# Side-chain recognition between a minibinder and a DUF2442 protein

The target was a bacterial DUF2442 domain-containing protein: MKKVHKIGNLSFTEKELIIIVDNKEYTFNLSTISDKLAHATEAERYKYNISPSGYGIHWPLLDEDLSIDGLLGIKHFPIKIKNAVAT

The starting design was a 63-residue minibinder: SEEEFDKLVNEFNEVKDSKDKKELGKIILENVLALFDGNIVFKSSKLFKRVESLIDKILKVIQ

Predicted complex (target, then binder):
Amino acid sequence: MKKVHKIGNLSFTEKELIIIVDNKEYTFNLSTISDKLAHATEAERYKYNISPSGYGIHWPLLDEDLSIDGLLGIKHFPIKIKNAVAT
Amino acid sequence: SEEEFDKLVNEFNEVKDSKDKKELGKIILENVLALFDGNIVFKSSKLFKRVESLIDKILKVIQ
């Protein structure tokens, strides 16, 4: 079914998050994206829940939530919904 | 903001049972995603869970 993103494997180096999103590998510097993850233990980093839609990731031991669109810099353009249309 | 998010929740609840639900649901999804542009980290796990839940509900309607 439709998802916002397909999230694949997550892994960490000492200073980086490595993540597969939509079959493409990305690497992010942890101190740039999240001080909580940057200073976390390995056990804290690997305890996470991926949203069913792939929208984001929650770290329960850190109380940190990341959006995938925010990580990737993906922008969306709002569309007005009108209840009535003047012709 | 949470106020803008609440408006999107209300809009979805108004359209989810209509015959236009797929078209309007796609628009609402785009607006939900746009509302949090530039946010890598959410300030609140409660808000994150609400956003996650709404996205799941919209995706079920638009498929």
């Amino acid at each position: 079914m439709k998802k916002v993103h397909k999230i694949g494997n997550l892994s960490f180096t000492e200073k980086e998050l490595i993540i597969i999103v939509d079959n493409k590998e990305y690497t992010f510097n942890l101190s740039t994206i999240s001080d909580k993850l940057a200073h976390a233990t390995e056990a804290e980093r690997y305890k996470y829940n991926i949203s069913p839609s792939g929208y984001g990731i929650h770290w329960p031991l850190l109380d940190e939530d990341l959006s995938i669109d925010g990580l990737l810099g993906i922008k969306h353009f709002p569309i007005k919904i009108k209840n009535a249309v003047a012709t | 903001s949470e106020e803008e998010f609440d408006k999107l929740v209300n809009e979805f609840n108004e359209v989810k049972d209509s015959k236009d639900k797929k078209e309007l649901g796609k628009i609402i999804l785009e607006n939900v995603l746009a509302l949090f542009d530039g946010n890598i980290v959410f300030k609140s796990s409660k808000l994150f869970k609400r956003v996650e839940s709404l996205i799941d509900k919209i995706l079920k309607v638009i498929q």

The site centred on target Tyr55, which was surrounded by binder Leu33, Phe42, Phe48, Val51 and Ile55. The binder's second helix lay against the target stretch from His76 to Ile81, the following loop paired its backbone with target Asp65 and Ser67, and the third helix ran past target Ser51 and Pro52 toward the target's N-terminus.

All structures and effects described here came from computation, not experiment. Each mutant was made from, and compared with, the best design so far, called the template.

## 1. K26L

Computationally, the binder carrying K26L bound comparably to the template. Lys26, in the binder's second helix, had sat near the like charge of target Lys2, while leucine made no lasting contact. Any repulsion was apparently minor, and the swap was not kept.

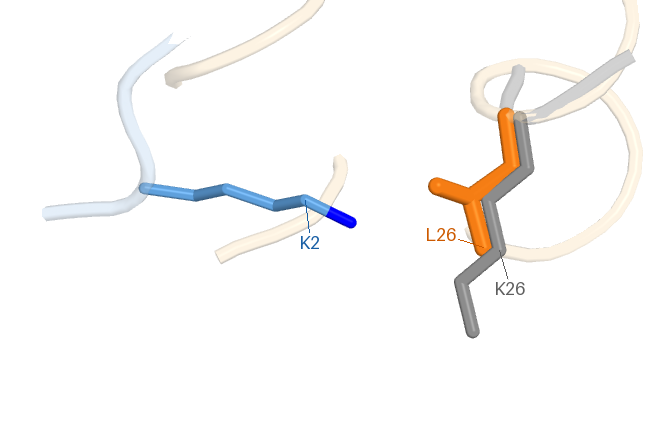
K26L beside target Lys2, with the old side chain gray, the new one orange and the target's residues blue. The close-ups each come from a single predicted structure, whose polar contacts are dashed; some don't hold up in repeat predictions, and the text doesn't count them.

## 2. F36K

Mutant F36K had lower predicted affinity than the template. Phe36 of the second helix had only grazed target Tyr55, whereas lysine lay against target Ser67 and formed a salt bridge with Asp69. Although the binder's loop gained packing, its Asp37 lost target Lys75 and His76, and binder Leu33 left Tyr55. These losses may have outweighed the new ion pair.

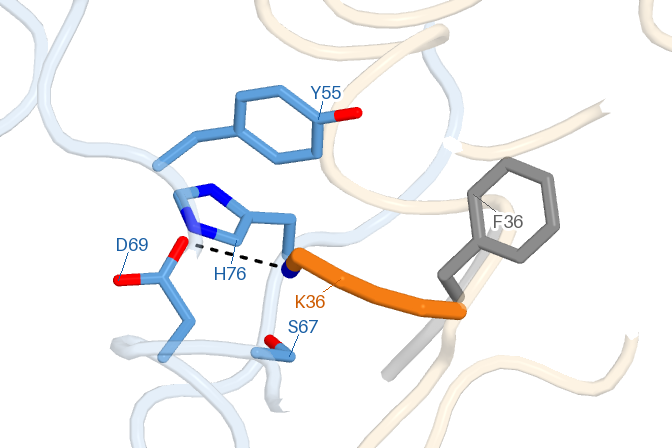
F36K with target Tyr55, Ser67, Asp69 and His76.

## 3. I55N

With I55N introduced, the modelled affinity fell. Ile55 of the third helix had rested on target Tyr55, but the polar asparagine merely brushed that residue, Val4 and Ser53. Binder Leu33 also lost Tyr55, suggesting that the nonpolar cluster around the ring had loosened.

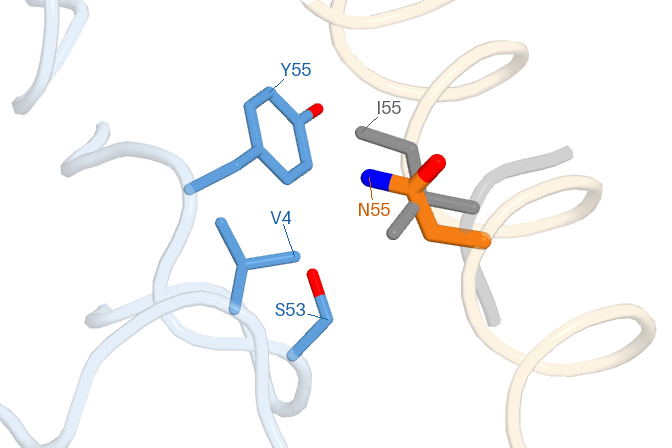
I55N with target Val4, Ser53 and Tyr55.

## 4. I55V

Taking on I55V brought a predicted loss of binding. Valine remained nonpolar but, one carbon shorter, no longer reached target Tyr55, and binder Leu33 again lost that contact. The position seemed to need reach as well as hydrophobicity, and isoleucine stayed.

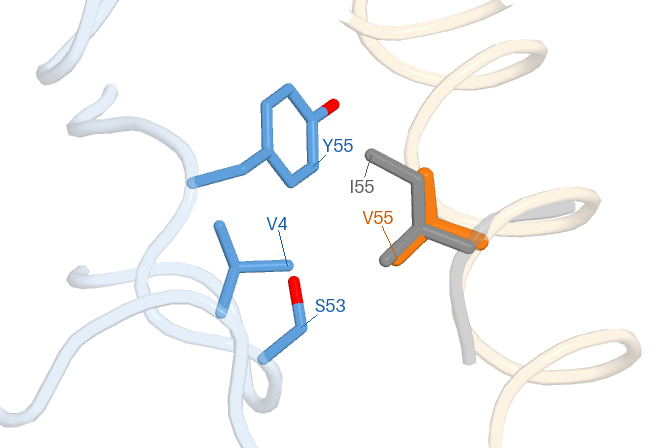
I55V with target Val4, Ser53 and Tyr55.

## 5. E52D

E52D was predicted to benefit binding. Glu52 of the third helix had hydrogen-bonded to target Ser51 and leaned on Pro52. Aspartate gave up the proline, kept Ser51 and added hydrogen bonds to the side chain and backbone of target Ser53.

Binder Phe48, Ile55 and Leu59 also gained packing against target Ser51, Ser53 and Lys3, respectively. The shorter acid probably let the helix settle more snugly, and this mutant became the template.

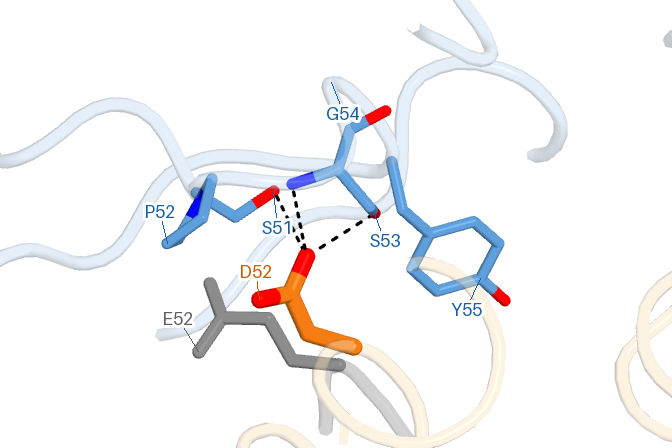
E52D with the target segment from Ser51 to Tyr55.

## 6. D56S

In the calculations, the D56S mutant bound about as well as the template. Aspartate and serine alike only skimmed target Pro52 and Ser53 from the third helix, so little seemed to depend on this charge. Aspartate was retained.

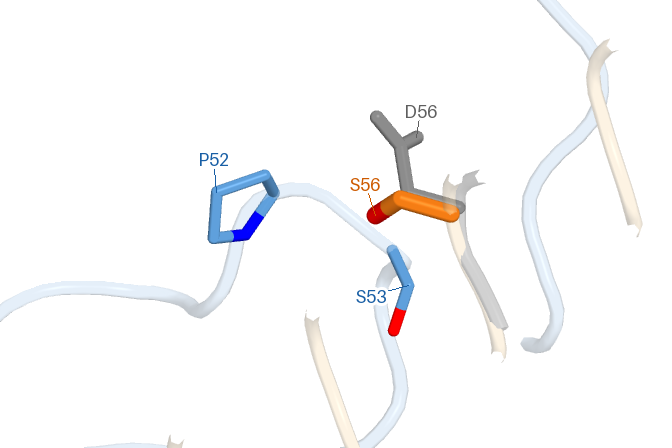
D56S with target Pro52 and Ser53.

## 7. D37S

For D37S, predicted affinity was similar to the template's. Serine in the binder's loop gave up aspartate's packing against target Lys75 but preserved the hydrogen bond to the His76 backbone. A small polar group appeared sufficient, though the template was left unchanged.

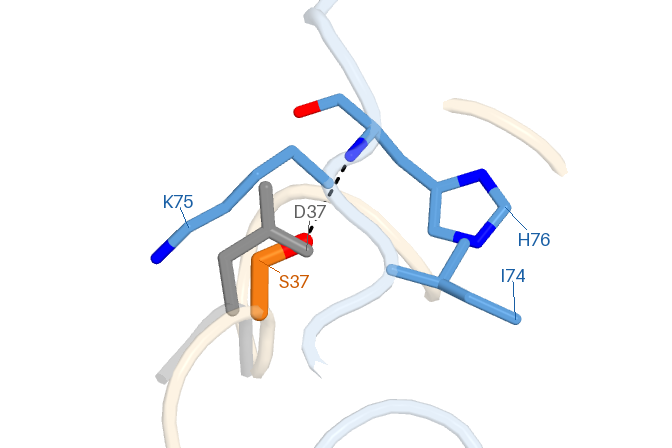
D37S with target Ile74, Lys75 and His76.

## 8. V41K

Once V41K was introduced, computed affinity dropped. Val41 of the binder's loop had lain against target Glu64 and Leu66. Lysine kept both and reached Ser34, but formed no salt bridge, while binder Glu30 lost target Ile79. A flexible, charged chain may have suited this extended backbone less well than a β-branched one.

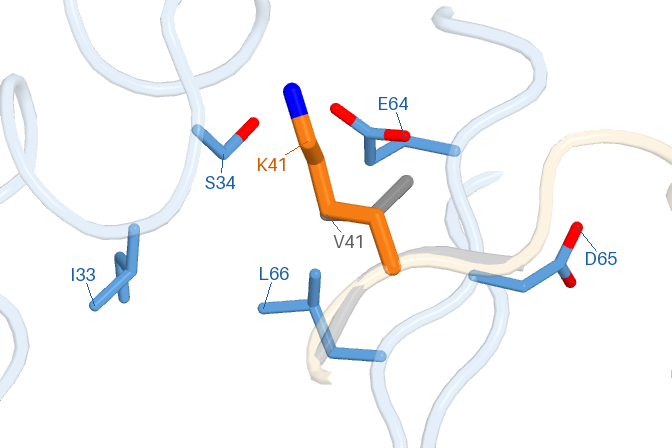
V41K with target Ser34, Glu64 and Leu66.

## 9. I27V/I40N/D52L

Adopting I27V/I40N/D52L resulted in a large predicted loss of binding, and the binder could not be placed reliably. In the template, binder Ile27 had covered target Ile79 and Ile81, binder Ile40 had met target Gly70 and Leu71, and binder Asp52 had held target Ser51 and Ser53. A leucine side chain cannot supply those hydrogen bonds, but no single swap could be blamed.

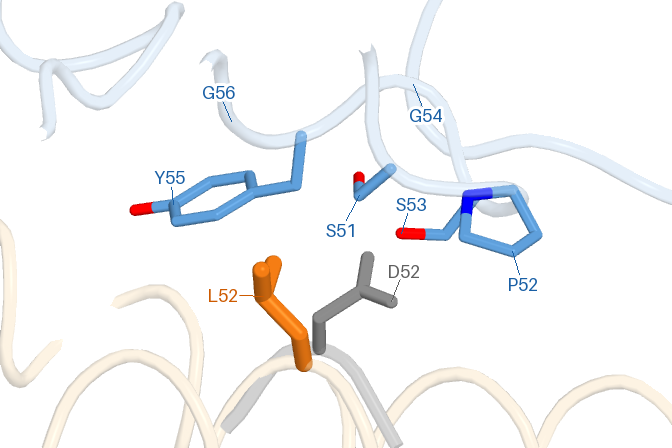
D52L with the target segment from Ser51 to Gly56.

## 10. L59D

L59D was computed to be strongly detrimental. Leu59, late in the third helix, had packed against target Lys2 and Lys3, whereas aspartate made only glancing contacts and no salt bridge. Lysines offer hydrocarbon stems as well as charges, and the short acid probably forfeited that surface without compensation.

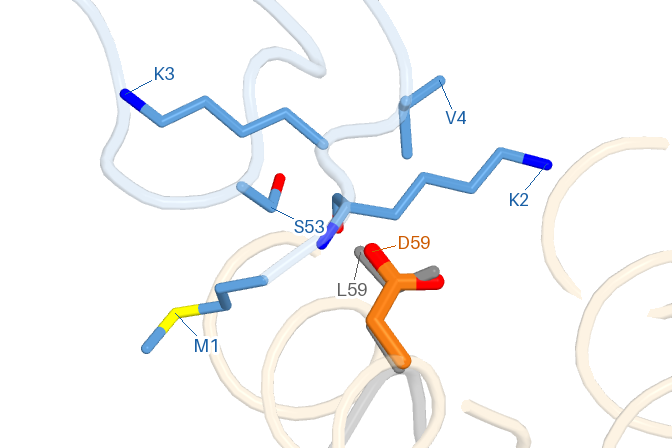
L59D with target Lys2, Lys3, Val4 and Ser53.

## 11. L33I

Computationally, the binder carrying L33I bound far less favorably than the template. Isoleucine kept leucine's contacts from the second helix to target Tyr55 and His76 and added Asp69, while binder Glu30 lost target Ile79. The contacts did not explain so large an effect, although β-branching may have fitted this helical position poorly.

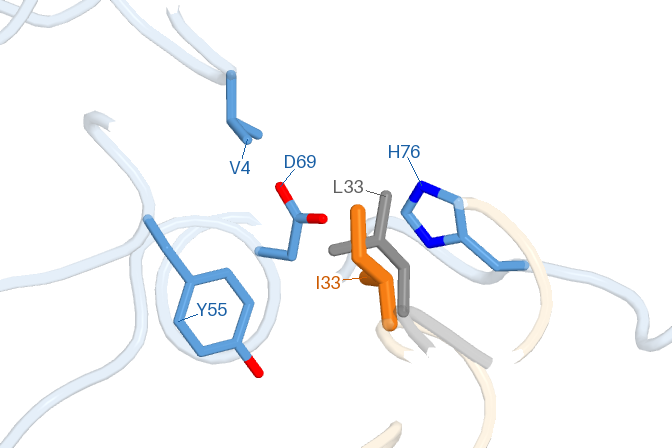
L33I with target Val4, Tyr55, Asp69 and His76.

## 12. L59K

The expected affinity of mutant L59K was lower than the template's. Lysine exchanged target Lys2 and Lys3 for Met1, Val4 and a hydrogen bond to the Ser53 backbone, while binder Asn39 lost its backbone bond to target Ser67. With either charge disfavored, leucine's nonpolar packing seemed the better match.

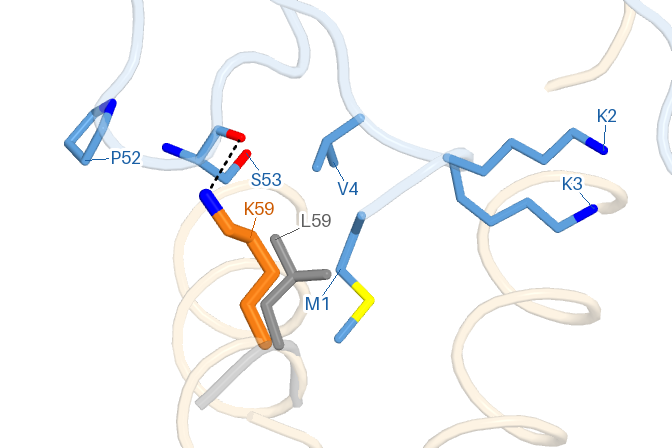
L59K with target Met1 to Val4, Pro52 and Ser53.

## 13. E11Q/D37S/V41T

With E11Q/D37S/V41T introduced, predicted affinity rose, and all three swaps entered the template. Gln11 in the first helix, like the glutamate before it, hardly touched target Ile81. Binder Ser37 kept the bond to the target His76 backbone but not the Lys75 contact, and binder Thr41, β-branched like valine, stayed against target Glu64 and Leu66.

Binder Asn39 lost its backbone bond to target Ser67, and the contacts offered no clear reason for the gain. D37S alone had been neutral, but the other swaps were never isolated, so the credit belonged to the combination.

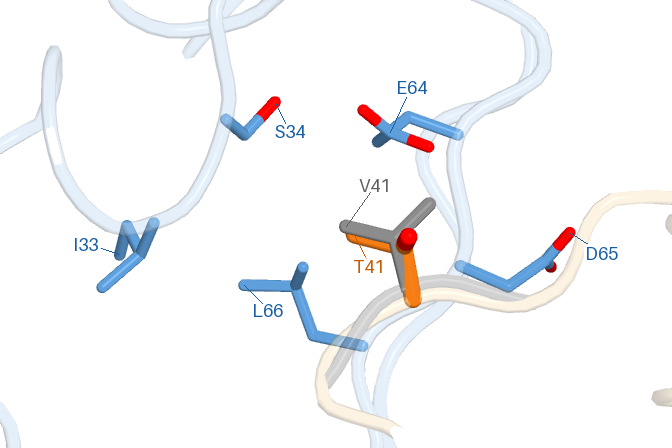
V41T with target Ser34, Glu64 and Leu66.

## 14. D52E

Reverting through D52E cost binding in the model. Glutamate still bonded to target Ser51 but lost Ser53, while binder Phe48 slipped off Ser51 and binder Ile55 and Asp56 off Ser53. This supported the inference that the shorter acid seated the third helix better, and aspartate stayed.

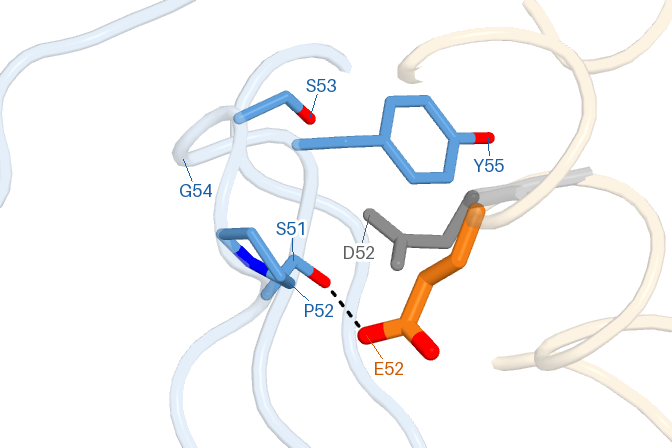
D52E with the target segment from Ser51 to Tyr55.

## 15. K46E

K46E was predicted to be neutral for binding. Neither side chain at this third-helix position engaged the target steadily, which probably explained the tolerance of a charge reversal. The swap was not carried forward.

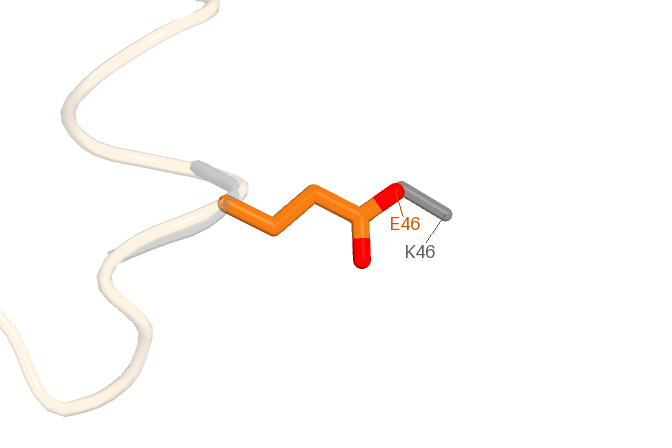
K46E, with no target residue near enough to be drawn.

## 16. N39I

As computed, the binder carrying N39I bound more favorably than the template and replaced it. Both side chains at this loop position only brushed target Ser67 and Gly70, and binder Ile40 lost its packing against target Ile33. The contacts left the gain unexplained, though isoleucine may have favored the loop's extended shape.

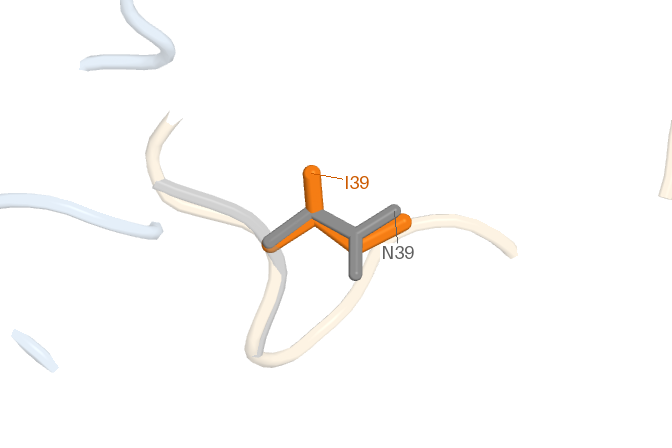
N39I, with no target residue near enough to be drawn.

## 17. I27L/L33D/I39V

Mutant I27L/L33D/I39V had far lower predicted affinity, and no dependable complex emerged. Binder Ile27 had lain against target Ile79 and Ile81, binder Leu33 against target Tyr55 and His76, and binder Ile39 at the fringe. Placing a charge in the cluster around Tyr55 was a plausible cause, but the swaps were not separated.

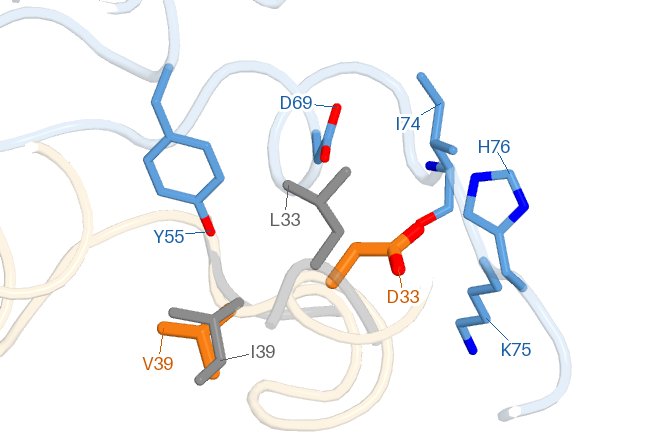
L33D/I39V with target Tyr55, Asp69 and Ile74 to His76.

## What the target favored

The best design came from mutant 16 and carried E11Q/D37S/N39I/V41T/E52D: SEEEFDKLVNQFNEVKDSKDKKELGKIILENVLALFSGIITFKSSKLFKRVDSLIDKILKVIQ

Its interface was modelled with confidence, and it was predicted to bind far better than the starting design.

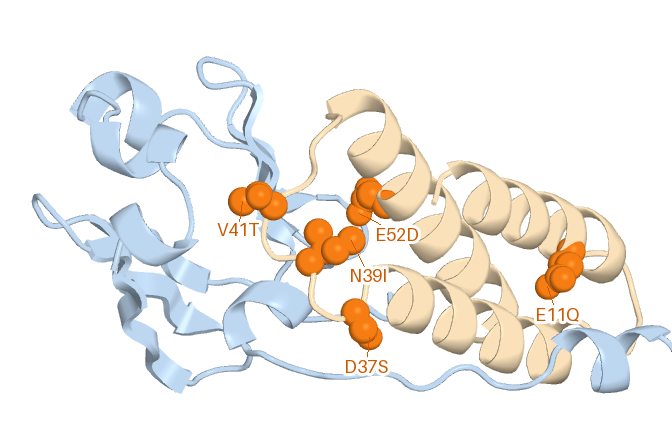
The final complex, with the target pale blue, the binder pale orange and the side chains that differ from the start as orange spheres.

The predictions favored a nonpolar collar around target Tyr55, built from binder Leu33, Phe42, Phe48, Val51 and Ile55. Beside it, they preferred a short acid at binder position 52 for target Ser51 and Ser53, and leucine at 59 against the target's N-terminal lysines.

In the binder's loop, the best model had a small polar residue at 37 and uncharged, β-branched residues from 39 to 41, with backbone pairing to target Asp65 and Ser67. It also kept binder Ser45 bonded to target Asp63 and Asp65, binder Glu30 bonded to target His76, and binder Ile27 and Ile28 against target Ile81, although none of these was tested alone.

The predictions disfavored shortening or adding polarity to binder Ile55, branching at the β-carbon of 33, lengthening the acid at 52, placing either charge at 59, and introducing lysine at 36 or 41. Overall, they rewarded side-chain length and shape more than added charge.